Designing a minibinder against a Flavisolibacter receiver domain

The target is a response regulator receiver domain-containing protein from Flavisolibacter. Its site combines a largely hydrophobic helix face, a cluster of aspartates and a stretch of exposed backbone.

Target sequence: MAKILVIDDDPDIRTVLNILLKKQGHLVDTASREEEVFEKITEFQPAIILLDVLLSGADGRMICQQVKANKETSHISVIMFSAHPGAAGKIDSYGADDFISKPVNTDSLISKIQNQLKLSN

Starting binder, 65 residues: MLRVRMYDIPESELPAFLAERGLPIVNEGGWWSYPDDSNRYYRYKKSKHDPNYVFIIILEFDPDQ

A model of the two together, with the target as the first chain:
């Protein structure tokens, strides 16, 4: 069980991941905009952030960089959703701990979360 | 158990994607069941990041949970 923050501006993705991850026994909160992210981090205290590269009006990679640059949040594992394979090639330079390229499936997502939880413990 | 697959494909490929799976064209934004499988649902809509792409979600519920 872990606290997972899902950051994506698509309500379908937020709804589906919220249900999926709660059925796996996790606590889940969601954010749709960059403005919400650090407030949600403070309030929810996630161990893992699932973060879309493409957010309306914002670049998810810059949010990842900010999370990793802040001493109080740098311990949080960030798994980024990559919309295109080319975007995945630069995710390491922003500090992401892992990435998920589309097509996304349940087994791959669960495995990557479990791997991050092992590394954090 | 809930299984999820998510796709981003060019809009021009949507008819073939649906035909390969025996799925009818439906209204965007709604959840629709597979014609021959009441445990699977699909939804698609224009991608909000690229208007030439369609975002597709397929859900599968395992009845033997």
């Amino acid at each position: 069980m872990a606290k997972i923050l899902v950051i994506d501006d698509d309500p379908d993705i937020r709804t589906v991941l919220n249900i999926l991850l709660k059925k796996q026994g996790h606590l889940v909160d969601t954010a749709s905009r960059e403005e919400e992210v650090f407030e949600k981090i403070t309030e929810f205290q996630p161990a893992i952030i699932l973060l879309d590269v493409l957010l309306s009006g914002a670049d998810g990679r810059m949010i990842c960089q900010q999370v990793k640059a802040n001493k109080e949040t740098s311990h949080i594992s960030v798994i980024m959703f990559s919309a295109h394979p080319g975007a995945a090639g630069k995710i390491d330079s922003y500090g992401a701990d892992d990435f998920i390229s589309k097509p996304v499936n349940t087994d791959s997502l669960i495995s990557k979360i479990q791997n991050q939880l092992k590394l954090s413990n | 158990m809930l299984r999820v697959r998510m796709y981003d494909i060019p809009e021009s490929e949507l008819p073939a994607f649906l035909a390969e799976r025996g799925l009818p064209i439906v209204n965007e934004g709604g959840w629709w069941s597979y014609p021959d499988d009441s445990n699977r649902y699909y939804r698609y809509k224009k991608s909000k990041h690229d208007p030439n792409y369609v975002f597709i979600i397929i859900l599968e519920f395992d009845p033997d949970q």

At the start, the binder's first strand hydrogen-bonds to the backbone of target V104 and T106 and lays side chains against target V16, L17, I19 and L20. Its second strand faces target D10 and D12. All structures and outcomes here are computed predictions, and none has been measured in an experiment.

1. The first mutant combines K to N at position 45 with H to Y at position 49. Binder K45, on the second strand, forms salt bridges with target D10 and D12, while H49, in a loop, touches target L54 and L55. Once these mutations are introduced, the binder is predicted to become neither tighter nor weaker, so the starting design stays. N45 has no lasting contact and Y49 rests on target L54. Binder R43 now reaches target D10, which may offset the missing lysine.

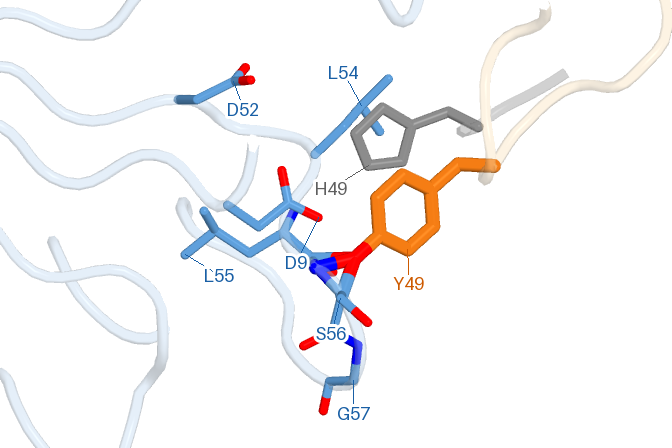
H to Y at binder position 49 near target D52, L54 and L55, with the old side chain gray, the new one orange and target residues blue. Each close-up shows one of several predicted models, with close polar atoms joined by dashes; the description keeps to bonds found in a majority of the models.

2. Next come M to Q at position 6, W to K at position 31 and F to M at position 55. Binder M6, on the first strand, touches target V16 and L17; the loop residue W31 touches target V16; and F55, on the third strand, touches target I13. If these mutations are made, binding is likely to be poorer, and they are dropped. The mutant has no reliable modelled placement. Putting polar groups against a hydrophobic helix is a plausible cause.

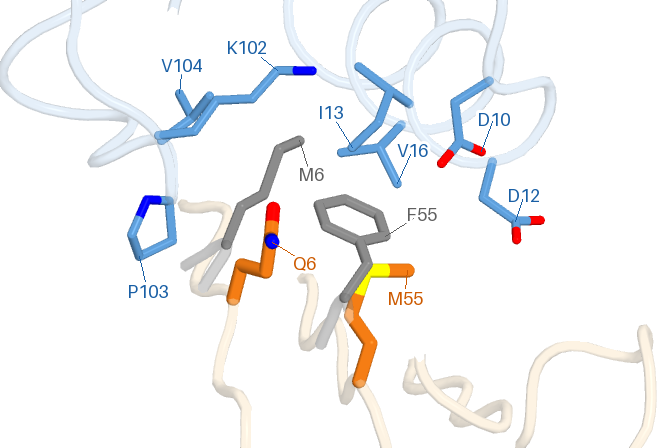
M to Q at position 6 and F to M at position 55, near target I13, V16 and V104.

3. This mutant has V to Y at position 4 and K to R at position 45. Binder V4 lies against target V16 and pairs with the backbone of target T106, while K45 pairs with target D10 and D12. One would expect the mutant, compared with the best design so far, to bind more weakly, and it is set aside. Its position on the target is uncertain. Tyrosine may be too bulky beside the paired backbones, though the arginine could also contribute.

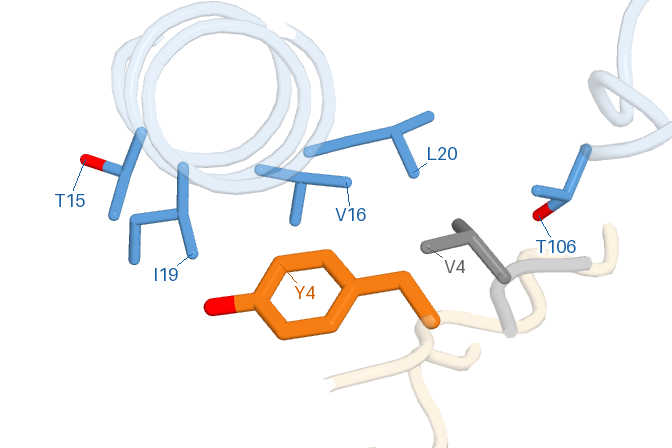
V to Y at position 4, near target V16, L20 and T106.

4. Consider H to I at position 49 with I to K at position 57. Binder H49 hydrogen-bonds to the backbone of target L54, and I57, on the third strand, leans on target D12. Set against the best design so far, this mutant is a weaker binder in the prediction and is not kept. No dependable complex emerges. Isoleucine cannot make histidine's side-chain hydrogen bond, and lysine favors a strand less than isoleucine does, so either might be responsible.

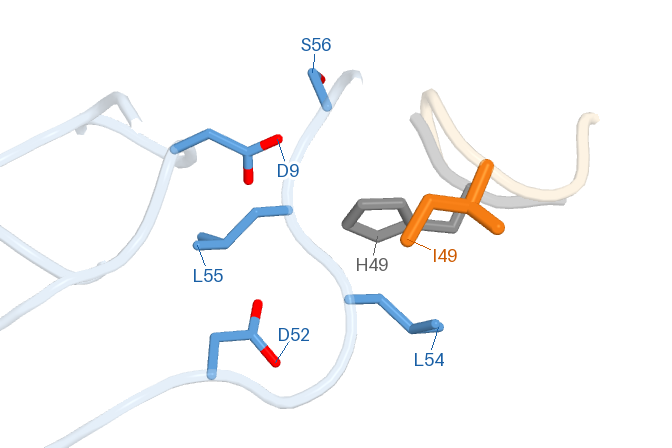
H to I at position 49, laid onto the earlier design's pose, near target D52, L54 and L55.

5. Here the mutations are M to F at position 6 and Y to E at position 7. Binder M6 contacts target V16 and L17, and Y7 contacts target P103. With both introduced, the binder is predicted to become tighter, and this is now the best design so far. F6 keeps methionine's contacts, including the backbone hydrogen bond to target V104, and now also packs against that valine. E7 still meets target P103. Binder K48 gains salt bridges to target D8 and D52, while binder H49 loses some contact. The ring probably fills the hydrophobic space more fully, but neither mutation is tested alone.

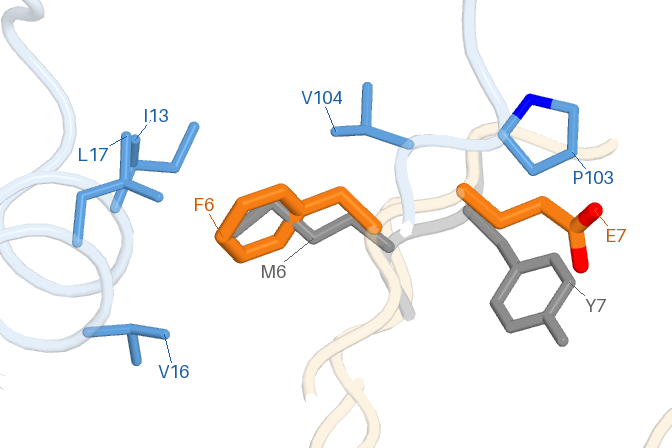
M to F at position 6 and Y to E at position 7, near target V16, L17, P103 and V104.

6. This mutant carries L to F at position 2, R to E at position 5 and H to Y at position 49. Binder L2 touches target I19 and L20, R5 touches target P103, and H49 touches target L54. If these mutations are made, predicted binding is better, and all are carried forward. F2 spreads over target V16, I19, L20 and K23, whereas E5 only grazes the target. Y49 hydrogen-bonds to target D52 and lies against target L54, A83 and H84. Broader coverage by the aromatic rings may explain the gain, although Y49 brought no net benefit alongside N45.

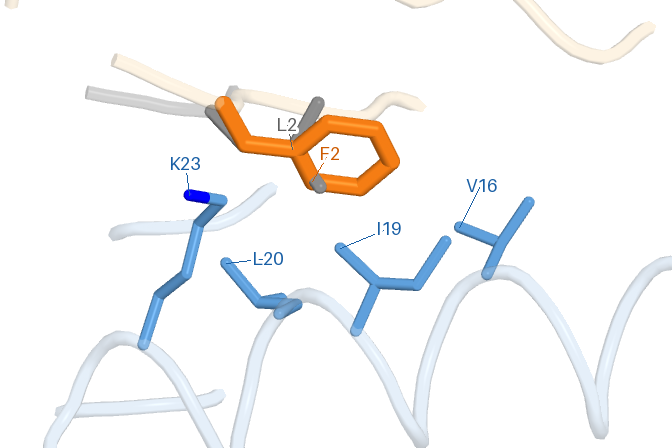
L to F at position 2, near target V16, I19, L20 and K23.

7. Now take E to D at position 7 and K to R at position 48. Binder E7 touches target P103, and the loop residue K48 forms salt bridges with target D8, D9 and D52. One would expect this mutant to bind about as tightly as the best design so far, which stays. D7 touches target K102 and P103, while R48 engages only D9 of those target aspartates. The charges are conserved, and gains and losses may roughly cancel.

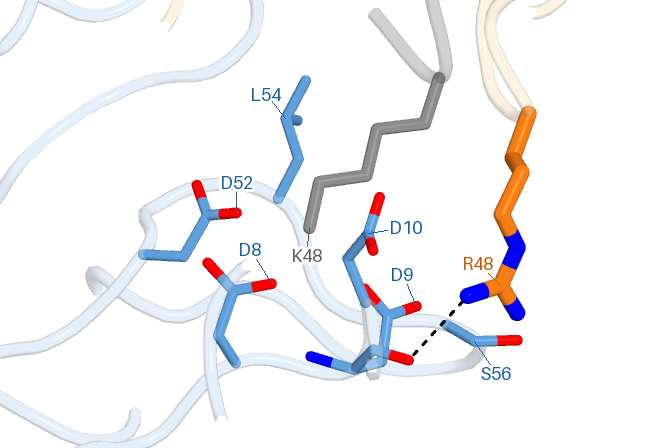
K to R at position 48, near target D8, D9 and D52.

8. The mutations are F to Y at position 2, K to R at position 45 and F to Y at position 55. Binder F2 covers the target helix from V16 to K23, K45 pairs with target D10 and D12, and F55 rests on target I13. Against the best design so far, the mutant is a far weaker predicted binder and is discarded. It cannot be placed with confidence. Burying hydroxyls against nonpolar surface could be costly, and R45 is again a suspect.

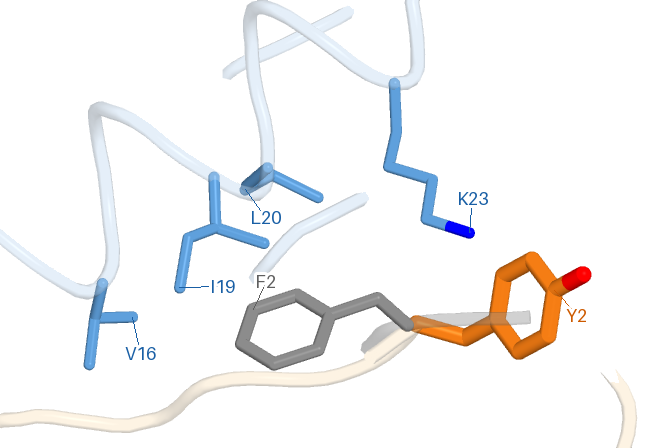
F to Y at position 2, near target V16, I19, L20 and K23.

9. This mutant pairs D to E at position 8 with R to K at position 43. Binder D8 forms a salt bridge with target K102, as does binder R43, on the second strand, with target D12. Once both are introduced, the modelled binder becomes tighter, making it the best design so far. K43 preserves its salt bridge, while E8 touches target K102 without one. Binder F55 gains contact with target K102, and binder L59 with target V16. These small shifts do not clearly explain the improvement.

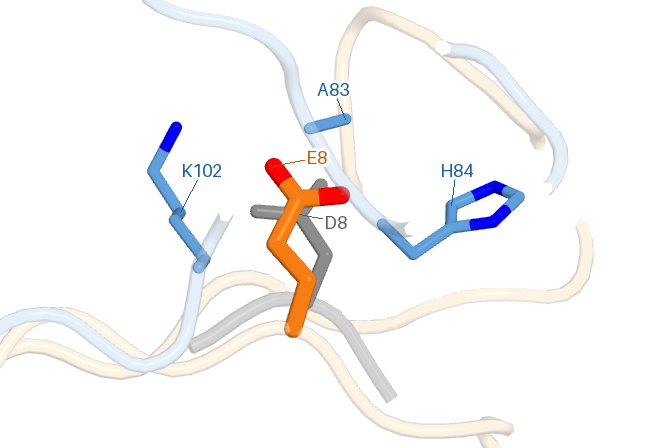
D to E at position 8, near target A83, H84 and K102.

10. Next are F to H at position 2, V to A at position 4 and Q to E at position 65. Binder F2 and V4 both lie on the target helix, and the terminal Q65 has no stable contact. If these mutations are made, binding is expected to be comparable, and they are not adopted. H2 only brushes the target, and A4 loses target V16 but keeps its hydrogen bonds to target T106. Compensation seems likely, since E65 forms a salt bridge with target K23 and binder M1 moves onto target V16, I19 and L20.

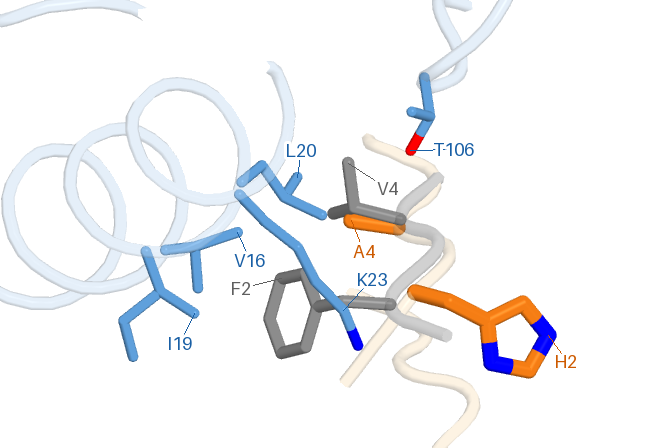
V to A at position 4 and F to H at position 2, near target V16, L20, K23 and T106.

11. Consider V to F at position 4 with F to I at position 6. Binder V4 touches target V16, and F6 touches target V16, L17, K102 and V104. One would expect this mutant to bind far more weakly than the best design so far, and it is dropped. The backbone pairing survives, and F4 reaches further, to target L20 and L109 among others. I6 meets target I13 but loses target V16 and L17. Position 4 may be overfilled and position 6 underfilled; extra contacts need not mean a better fit.

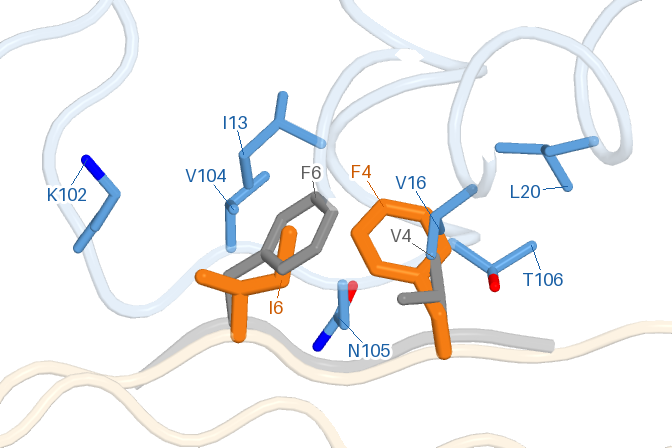
V to F at position 4 and F to I at position 6, near target I13, V16, L20 and V104.

12. This mutant has E to N at position 5 and F to Y at position 55. Binder E5 skims target V104 and N105, while F55 sits against target I13 and K102. Set against the best design so far, it is computed to be a much weaker binder and is rejected. N5 remains peripheral, and Y55 touches target I13 and A83 without hydrogen-bonding to the target. An unsatisfied hydroxyl would fit both this result and mutant 8, though the lost charge at position 5 may also matter.

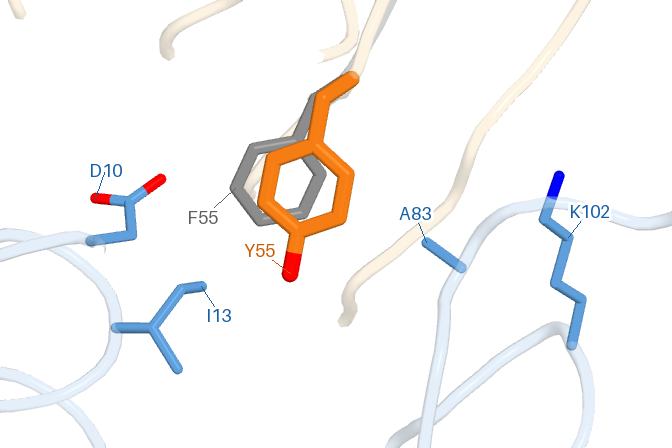
F to Y at position 55, near target I13, A83 and K102.

13. The mutations here are E to R at position 11, F to L at position 55 and Q to N at position 65. Binder F55 touches target I13 and K102, while E11, in the helix, and Q65 make no lasting contact. With these introduced, the binder is predicted to become tighter, and all are carried forward. L55 keeps target I13, and R11 and N65 stay off the interface. Binder F6 shifts from target V16 and K102 to F81 and A83. The compact leucine may let that ring settle deeper, although indirect effects of the other mutations cannot be excluded.

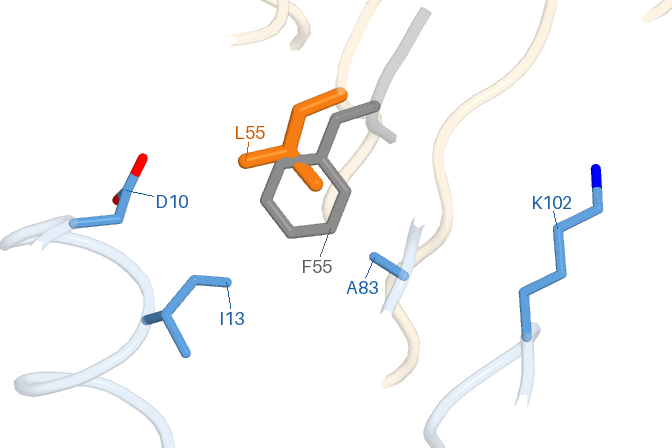
F to L at position 55, near target I13, A83 and K102.

14. Now take V to F at position 4, R to L at position 21 and W to T at position 32. Binder V4 contacts target V16 and T106, while R21, in the helix, and W32, in a loop, have no persistent target partner. If these mutations are made, binding is expected to be far poorer, so they are left behind. F4 again touches a broad patch, but binder F6 loses target F81 and A83. The bulky ring plausibly displaces the strand, and the other mutations might disturb the binder's fold.

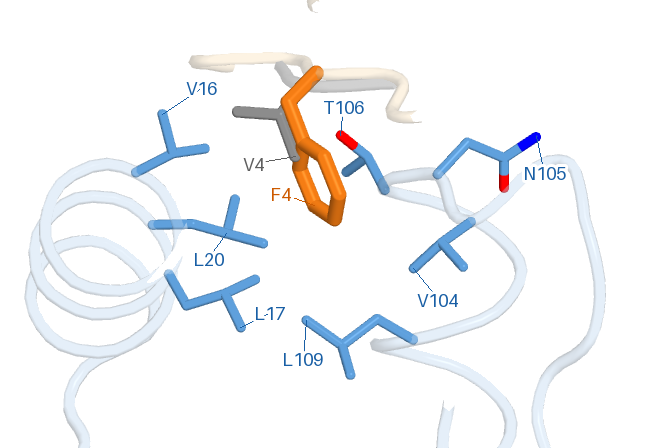
V to F at position 4, near target V16, L17, L20 and L109.

15. This mutant combines F to R at position 6 with I to R at position 9. Binder F6 sits among target I13, F81, A83 and V104, and I9 lightly touches target K102. One would expect it to bind much more weakly than the best design so far, which is retained. No trustworthy bound arrangement is found. A charge in the hydrophobic pocket is the likeliest problem, and R9 may also repel target K102.

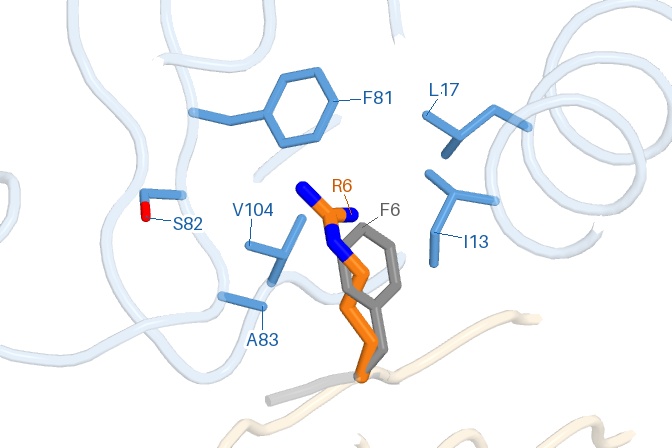
F to R at position 6, laid onto the earlier design's pose, near target I13, F81, A83 and V104.

16. The mutations are F to L at position 2, F to I at position 6 and E to Q at position 7. Binder F2 covers the target helix, F6 occupies the pocket, and E7 forms a salt bridge with target K102. Against the best design so far, this mutant is a far weaker predicted binder and is not kept. L2 reaches only target I19 and L20, the I6 side chain meets only target I13, and Q7 loses the salt bridge. Reduced packing and lost charge pairing probably add up.

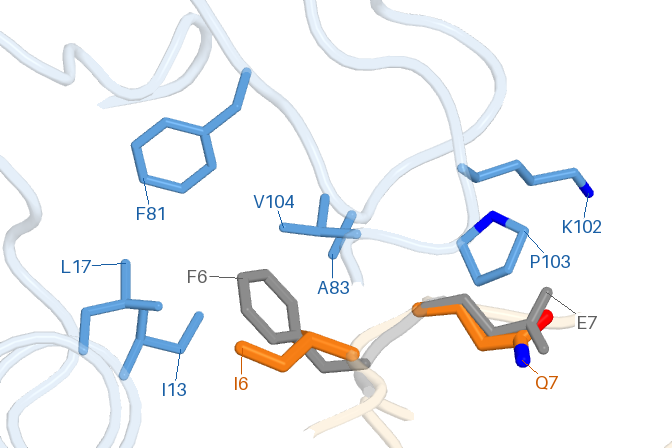
F to I at position 6 and E to Q at position 7, near target I13, F81, K102 and P103.

The best design overall is mutant 13, which also carries the mutations of mutants 5, 6 and 9. It is predicted to bind far better than the start, with a confidently modelled interface.

Final sequence: MFRVEFEEIPRSELPAFLAERGLPIVNEGGWWSYPDDSNRYYKYKKSKYDPNYVLIIILEFDPDN

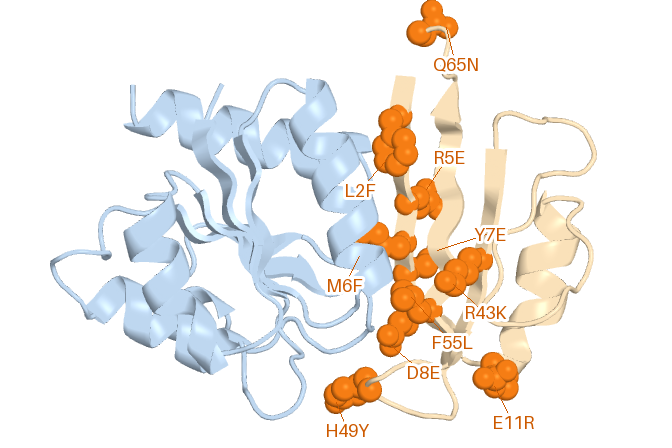
The whole final complex, with the target pale blue, the binder pale orange and side chains that differ from the start as orange spheres.

The predictions favor a binder whose first strand pairs with the backbone of target V104 and T106. Along it, they favor phenylalanine at position 6 for the pocket of target I13, F81, A83 and V104, a small residue such as valine at position 4, and phenylalanine at position 2, though other hydrophobic cover for the target helix may serve. Glutamates at positions 7 and 8 suit target K102 and H84, respectively. Elsewhere, the favored design has leucine at position 55 against target I13, tyrosine at position 49 against target L54 and H84, and lysines at positions 43, 45 and 48 facing the target's aspartates, although K45 appears replaceable by asparagine.

The predictions disfavor aromatic bulk at position 4, isoleucine or a polar or charged residue at position 6, tyrosine at position 55 and possibly arginine at position 45. Since every mutant changes several residues together, each of these preferences is an inference.